Designing a minibinder for ATP phosphoribosyltransferase

The target is ATP phosphoribosyltransferase from Actinomycetota.

Target sequence: MLIMGDPLAKDTCSTESQQQSNHPTSRLKIAVPKGALYPQSVELLAKAGLDVRGLDDPGRQLVFYNEGVEFYIVRPTDVPVFVSYGGVDCAICGKDTLVEAALEVVELVDLGFGACRFVVAEPAQSTGAAEDAYRRLGILRIATKYPHITKKYYDREGVQVEIVKMHGNIELAPLCGMAERIVDITATGTTLRENNLVIVDEVLQSTARFIGNPASVRIDARVRELAEELAIWA

Starting binder sequence: GIEDLLAALDVTNSEAEILKLLKEIESAIASGAKDDPDLREEIQLDLDDARNQQRFFKEDPQGYRSAVDDLEKALN

Folding the sequences together gives this model.
């Protein structure tokens, strides 16, 4: 396999026998997620050799024009939009956010941090009721904030579902008779237990991923080179 | 100001610092920061993000949920 960032390819930009490089002369544009993934994202980008000056204490600044690279500090849920629309060449984003956005991006590296998990839960006093309802009706109602993650899971399991999309307070849906089960994120299960819910399956384990704009991945060799570096340090 | 508090929230995953920042933001809202329509919209977006960030809060999830609820109450 050809080594990304071939030193000889770089040397061919002079007036003598220069080869055109896959490295554009503009800065590589990278979106970095605000919030919980931010500190480890910056740390990993620095380990990969990028000029991250200012990102350790950005204040209110959202854009950094550094050596060879532009950084954009972006709300996590907007990262797939920035990448898919071509506002940036690449980014770091949680797997759960990618699946839920359902936009066209290239997933390049599992970075291994920012772990979280999604579970199926049901009322503790209704054990078996969901299976009985499914046997009778051929469809199971699932309340969730995450319709795309939920549908992907149940399609894989071969279970017909009606998704009751909610913006919050998902735990109430079984109590109000709106759904037999919920799909939601959990850290320790404490909130589920406080609402008399028990975990019955695990839907998705999510970590941070390095992603790229499809065109940039094909055209800009620096995107794949960065992916290789991040994979070493992840 | 409140803008500095919001910026600090964007770059930390320390659960103790996050809880402290949420309480300071709540106090700033109560002191009149919600009267600026652009700032009110930014706070609402940060509130929505904070509810999504619950998936990362492991040590005191009840305290986190309560802090976000209190902030929403103060905004409204």
């Amino acid at each position: 396999m050809l080594i990304m960032g071939d030193p000889l390819a770089k040397d061919t930009c002079s007036t003598e026998s220069q080869q055109q490089s896959n490295h554009p002369t503009s800065r590589l544009k990278i979106a970095v997620p605000k919030g919980a993934l931010y500190p480890q994202s910056v740390e990993l980008l620095a380990k990969a050799g990028l000029d991250v000056r200012g990102l350790d204490d950005p204040g209110r600044q959202l854009v950094f024009y550094n050596e060879g690279v532009e950084f954009y500090i972006v709300r996590p849920t907007d990262v797939p939009v920035f990448v898919s629309y071509g506002g940036v060449d690449c980014a770091i984003c949680g797997k759960d956010t990618l699946v839920e956005a359902a936009l066209e991006v290239v997933e390049l590296v599992d970075l291994g941090f920012g772990a979280c998990r999604f579970v199926v839960a049901e009322p503790a006093q209704s054990t078996g009721a969901a299976e009985d309802a499914y046997r009778r009706l051929g469809i199971l109602r699932i309340a969730t904030k995450y319709p795309h993650i939920t549908k992907k899971y149940y399609d894989r399991e071969g279970v017909q579902v009606e998704i009751v999309k909610m913006h919050g307070n998902i735990e109430l849906a079984p109590l109000c008779g709106m759904a037999e089960r919920i799909v939601d994120i959990t850290a320790t299960g404490t909130t589920l237990r406080e609402n008399n819910l028990v975990i019955v399956d695990e839907v998705l384990q999510s970590t941070a991923r390095f992603i790229g704009n499809p065109a940039s991945v094909r055209i800009d060799a620096r995107v794949r080179e960065l992916a290789e570096e991040l994979a070493i340090w992840a | 100001g409140i803008e500095d508090l919001l910026a600090a929230l964007d770059v930390t995953n320390s659960e103790a610092e996050i809880l402290k920042l949420l309480k300071e933001i709540e106090s700033a809202i109560a002191s009149g920061a919600k009267d600026d329509p652009d700032l009110r919209e930014e706070i609402q977006l940060d509130l929505d993000d904070a509810r999504n960030q619950q998936r990362f809060f492991k040590e005191d999830p009840q305290g986190y949920r309560s802090a976000v609820d209190d902030l929403e109450k103060a905004l409204n």

All structures and binding effects here are model predictions, so experiments might show something different.

What happens when the binder takes A7V in helix 1, R55P in helix 3 and Q62E in helix 4?

Result: Computed binding drops sharply, and the starting design remains the running best. Originally, A7 rests against the target's R60, Q62 grazes its E194, and R55 forms a salt bridge with its D96 while touching its C116 and I185. The candidate cannot be placed reliably. Proline removes a charge and tends to break helices, making it the likeliest culprit of the three.

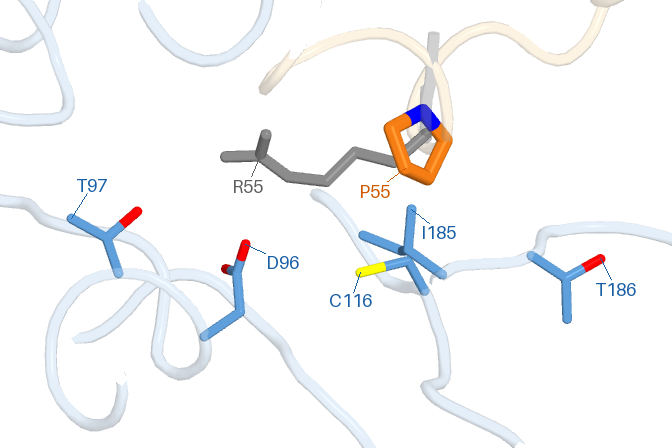
R55P beside target D96, C116 and I185, with the old side chain gray, the new one orange and target residues blue. Only one of the repeated predictions is pictured each time, with dashes for its possible hydrogen bonds; some don't hold up in repeat predictions, and the text doesn't count them.

What does D4M, in helix 1, do by itself?

Result: The modelled interaction gets much weaker. D4 only brushes the target's R60, yet with methionine no dependable bound arrangement emerges. A negative charge near that arginine may help, but so light a contact does not explain so large a loss.

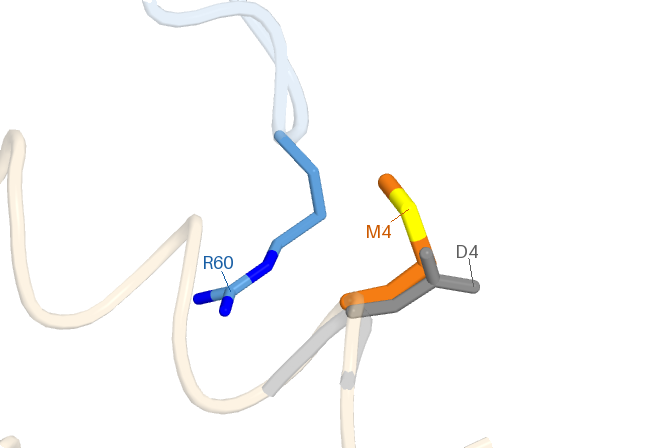
D4M beside target R60.

How does Q53D, in helix 3, fare?

Result: Computed binding goes up, and this candidate becomes the running best. Glutamine hydrogen bonds to the backbone of the target's A36. Aspartate keeps that bond and also nestles against the alanine, suggesting that a shorter side chain fits this loop more closely.

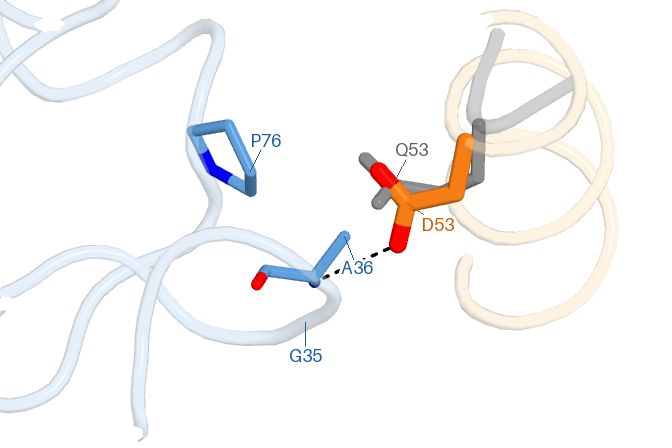
Q53D with target G35, A36 and P76.

Does D10N, in helix 1, make a difference?

Result: The modelled interaction is about the same, and the mutation is not kept. Asparagine loses aspartate's salt bridge to the target's K34, but still lies against that lysine and keeps the backbone-to-backbone hydrogen bond with target G35. The charge appears dispensable.

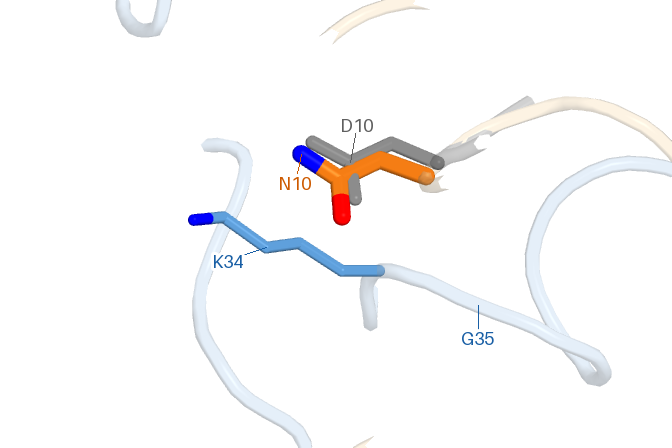
D10N with target K34 and G35.

What if helix 3 takes two tyrosines, R55Y and F56Y?

Result: Computed binding goes down. Position 55 gives up its salt bridge to target D96 and its contact with target C116, lying instead along the target's I185, T186 and A187. Position 56 still meets the target's A36 and G114 but loses its L37. Either mutation could be responsible.

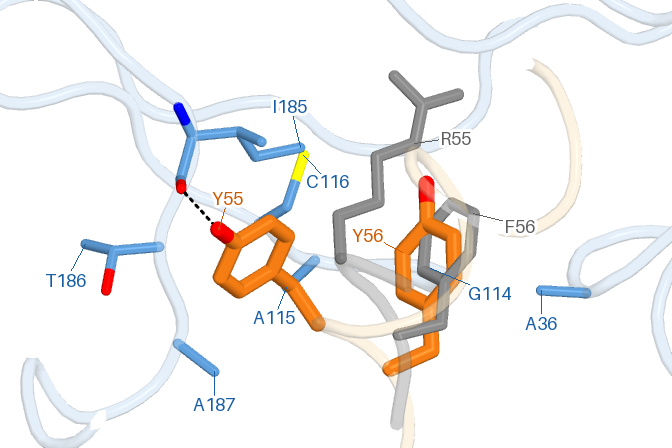
R55Y and F56Y among target A36, G114, C116, I185 and A187.

What follows from reversing a charge in helix 3 with D49K?

Result: The modelled interaction becomes far weaker. D49 lies against the target's R75 and forms a salt bridge with it, whereas the lysine candidate finds no convincing placement. Attraction has probably turned into repulsion between two positive side chains.

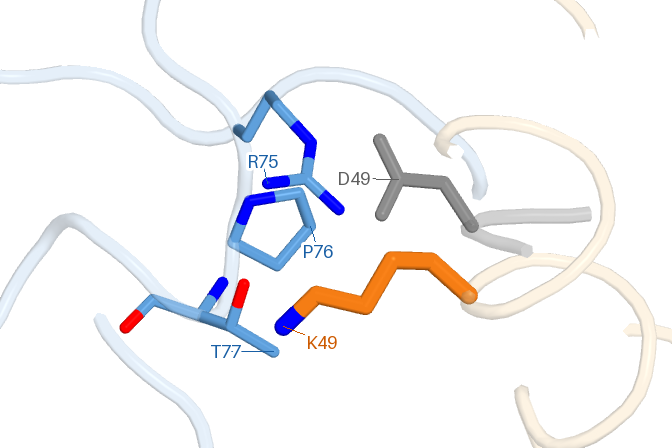
D49K, laid onto the earlier design's pose, near target R75, P76 and T77.

How about V11R, in helix 1?

Result: Computed binding falls steeply. Valine sits against the target's Y38 and P58, and with arginine the binder's position becomes uncertain. A long, charged side chain seems poorly suited to those two rings.

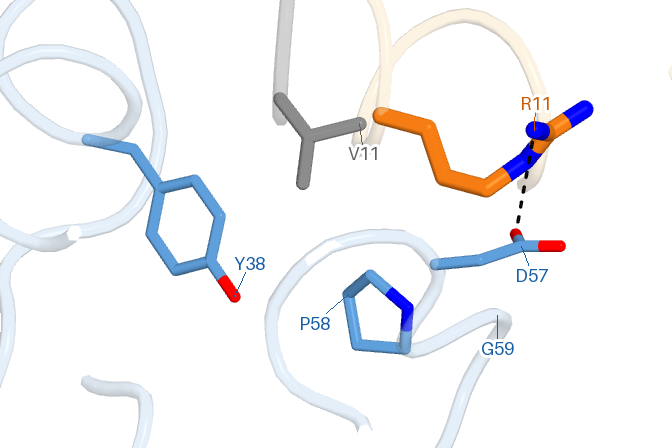
V11R near target Y38 and P58.

What happens when D10N returns alongside V11T, its neighbour in helix 1?

Result: The modelled interaction gets stronger, and both mutations join Q53D in the running best. N10 again holds the target's K34 and G35 without the salt bridge, while T11 meets the target's Y38 and P58 as valine does. Since D10N alone changes little, threonine probably supplies the gain, by itself or in combination. It adds a hydroxyl at about valine's size, though the contacts do not reveal why that would help.

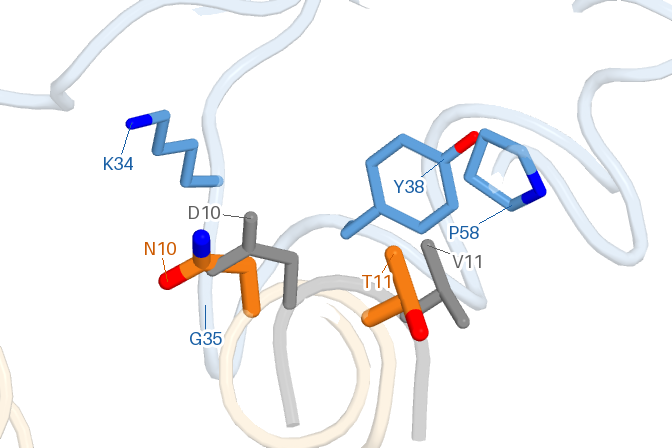
D10N and V11T with target K34, G35, Y38 and P58.

What comes of E15Q and E26K in helix 2, together with K58P in the loop after helix 3?

Result: Computed binding rises, and all three are carried forward. Neither helix 2 position has a lasting target contact before or after. The binder's K58 only skims target A187, while its proline replacement settles against it. Binder F57 also gains contact with target A36, and binder R65 loses its salt bridge to target E171. Proline may stiffen the loop usefully, but its share cannot be separated from the charge changes in helix 2.

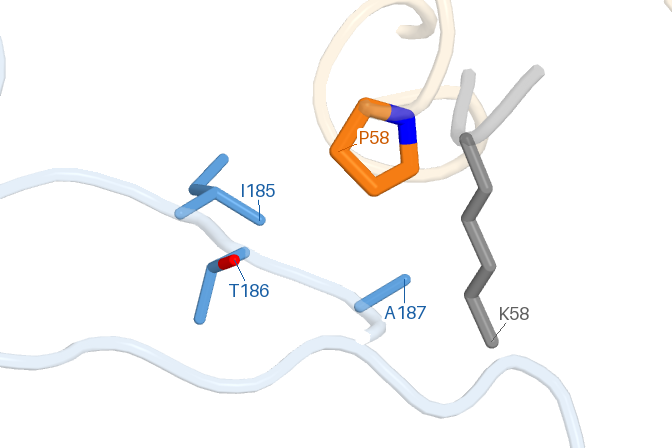
K58P near target I185, T186 and A187, with the old binder laid onto the new pose.

What does F56Y, in helix 3, do alone?

Result: The modelled interaction weakens greatly. Phenylalanine fits against the target's A36, L37 and G114; tyrosine keeps the first two and loses G114. Binder R65 regains its salt bridge to target E171, which does not compensate. The added hydroxyl is presumably hard to accommodate in this snug, largely nonpolar spot.

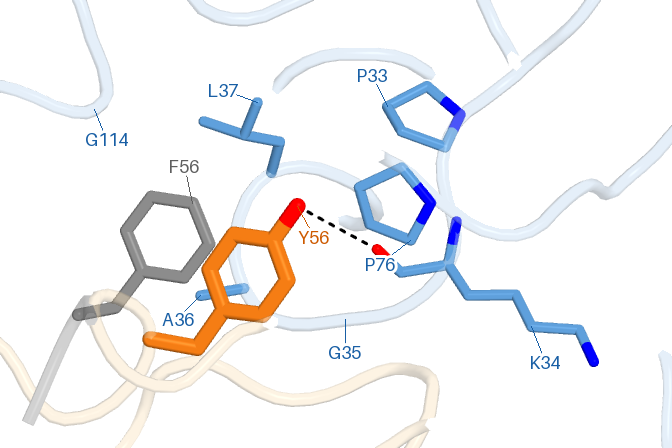
F56Y with target A36, L37 and G114.

And if F56Y comes with I18R and S27D, both in helix 2?

Result: Computed binding is lower than for the running best. Y56 retains the contacts with target A36, L37 and G114 this time, but binder R55 loses its packing against target D96 and its hydrogen bond to target T97. Position 18 now brushes the target's G35 and A36, while position 27 stays out of contact. Fitting the tyrosine in may disturb its neighbour, although the other mutations could contribute.

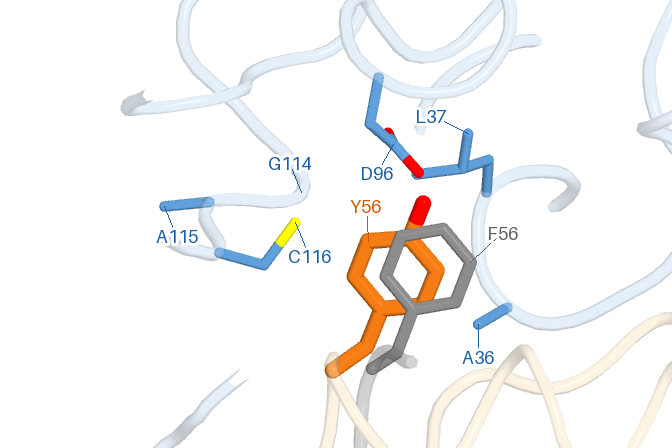
F56Y among target A36, L37, D96 and G114.

How does a candidate with T11I in helix 1 and D46W and D48Q in helix 3 compare?

Result: The modelled interaction gets weaker. I11 keeps threonine's contacts with target Y38 and P58, W46 loses a faint touch on target K34, and Q48 turns a glancing contact with target R75 into a hydrogen bond. Binder N13 gains a hydrogen bond to the backbone of target A36, but binder D53 loses both its bond and its packing there, and binder R55 no longer presses against target D96. The losses may outweigh the new bonds, though no single mutation can be blamed.

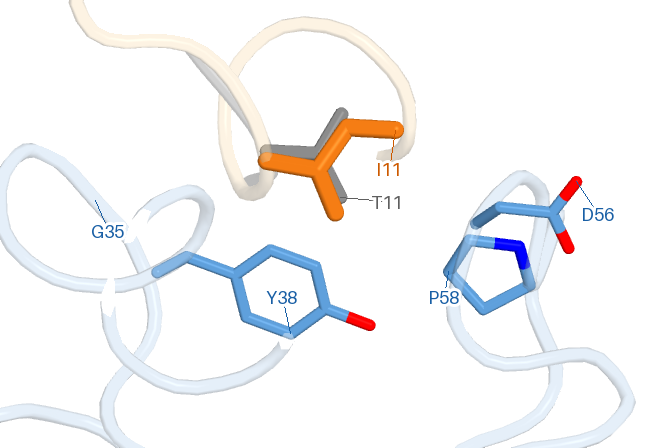
T11I near target Y38 and P58.

What is the effect of I18R, in helix 2, on its own?

Result: Computed binding declines. Isoleucine makes no sustained target contact, and arginine just reaches the target's G35 and A36. It might crowd that loop, but these faint contacts offer no clear explanation.

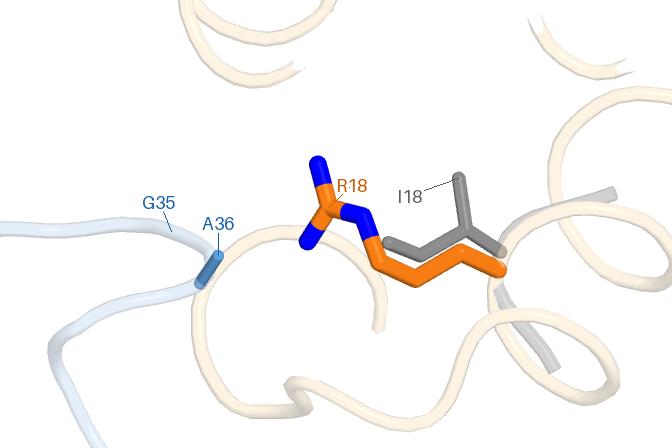
I18R beside target G35 and A36.

What about pairing D38A with F56Y, both in helix 3?

Result: A much weaker modelled interaction follows. Position 38 stays clear of the target, while position 56 trades the target's L37 and G114 for its G35, keeping its A36. The binder shifts: its D4 and D46 form salt bridges to target R60 and R75, respectively, and its N13 bonds to the backbone of target A36. Meanwhile, its D53 loses packing on that alanine, and its R55 loses packing on target D96 and the bond to target T97. New salt bridges apparently cannot replace the fit around position 56.

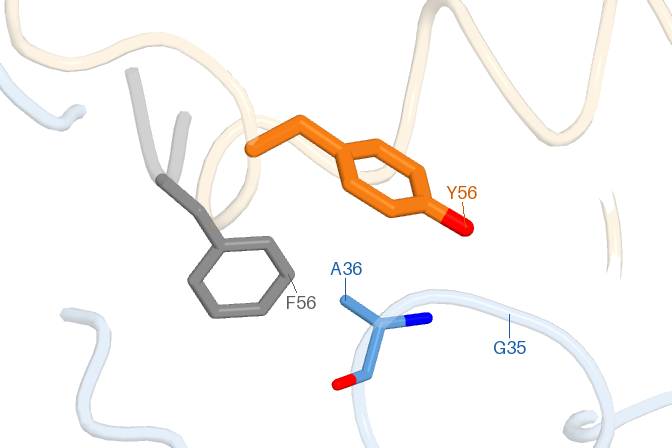
F56Y near target G35 and A36, with the old binder laid onto the new pose.

What do three aromatic residues bring: T11F in helix 1, D48F in helix 3 and E59Y in the following loop?

Result: Computed binding goes down a long way. F11 adds the target's I73 to the existing contacts with its Y38 and P58. F48 still grazes target R75 and now also target T77, Y59 newly brushes target T188, and binder R65 recovers its salt bridge to target E171. These additions do not explain the loss, though the extra bulk may strain the fit.

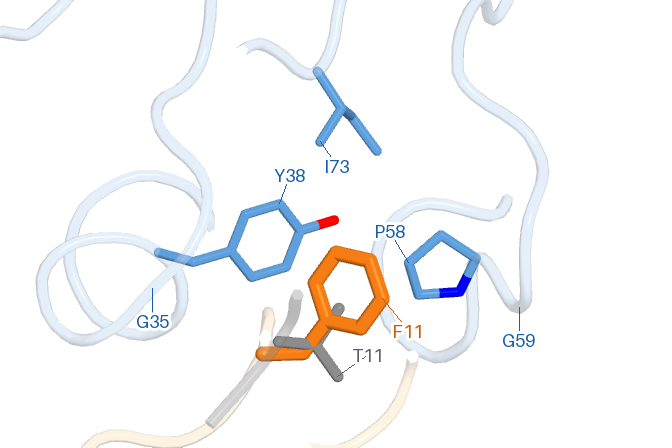
T11F with target Y38, P58 and I73.

Where do A7L in helix 1, N13L in the loop after it and F56Y in helix 3 lead?

Result: The modelled interaction is far weaker. In the running best, A7 touches the target's G59, N13 its A36 and P39, and F56 its A36, L37 and G114. The candidate has no trustworthy bound structure. F56Y is harmful alone, so the leucines' effects remain unknown.

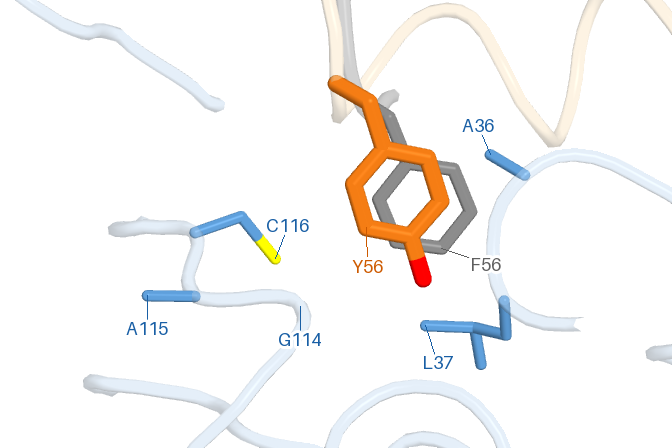
F56Y beside target A36, L37, G114 and C116.

How do three conservative mutations fare together: N10Q in helix 1, Q15N in helix 2 and F56Y in helix 3?

Result: Computed binding falls heavily. Q10 preserves the contact with target K34 and the backbone bond to target G35, and position 15 remains out of contact. Y56 loses target L37, and binder A7 leaves target G59. Binder D4 and D46 gain salt bridges to target R60 and R75. Given its effect alone, tyrosine is again the likely cause.

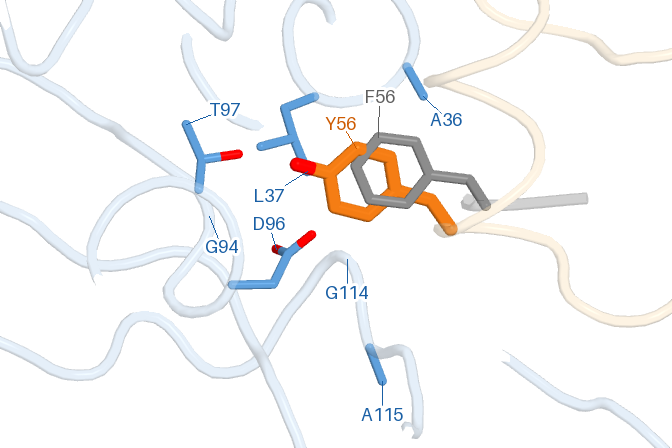
F56Y among target A36, L37, D96, T97 and G114.

The overall best design carries D10N, V11T, E15Q, E26K, Q53D and K58P. Its predicted binding is far stronger than the starting design's, and its interface is modelled with confidence.

Final binder sequence: GIEDLLAALNTTNSQAEILKLLKEIKSAIASGAKDDPDLREEIQLDLDDARNDQRFFPEDPQGYRSAVDDLEKALN

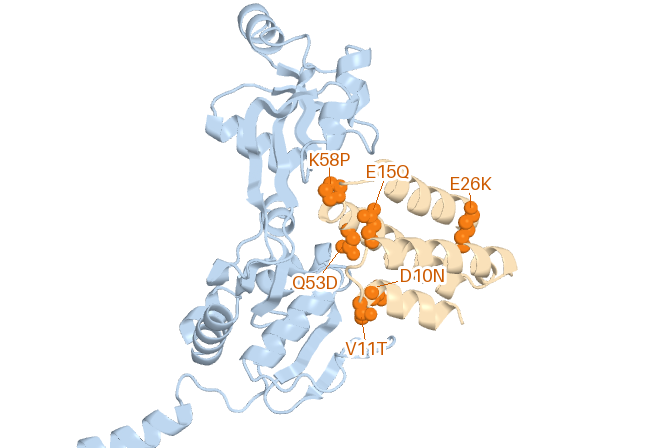
The final complex, with the target pale blue, the binder pale orange and side chains that differ from the start as orange spheres.

So what does this target want from a binder? In helix 3, the predictions favor a negative charge at 49 facing target R75, and a short hydrogen-bonding aspartate at 53 against target A36. They favor phenylalanine at 56, against the target's A36, L37 and G114. Arginine at 55, reaching target D96 and T97, also appears preferred, although it is never changed alone.

In helix 1, the predictions accept aspartate or asparagine at 10, whose backbone bonds to target G35, and favor a compact residue such as threonine at 11, against target Y38 and P58. The binder's A7, N13, L45, F57 and P58 complete the modelled interface, along with a salt bridge from its E42 to target R60.

The predictions argue against tyrosine at 56, lysine at 49, arginine at 11 or 18, methionine at 4 and probably proline at 55. Across these candidates, they seem to favor a close fit around the target's loop at K34 to A36 over extra bulk or additional salt bridges.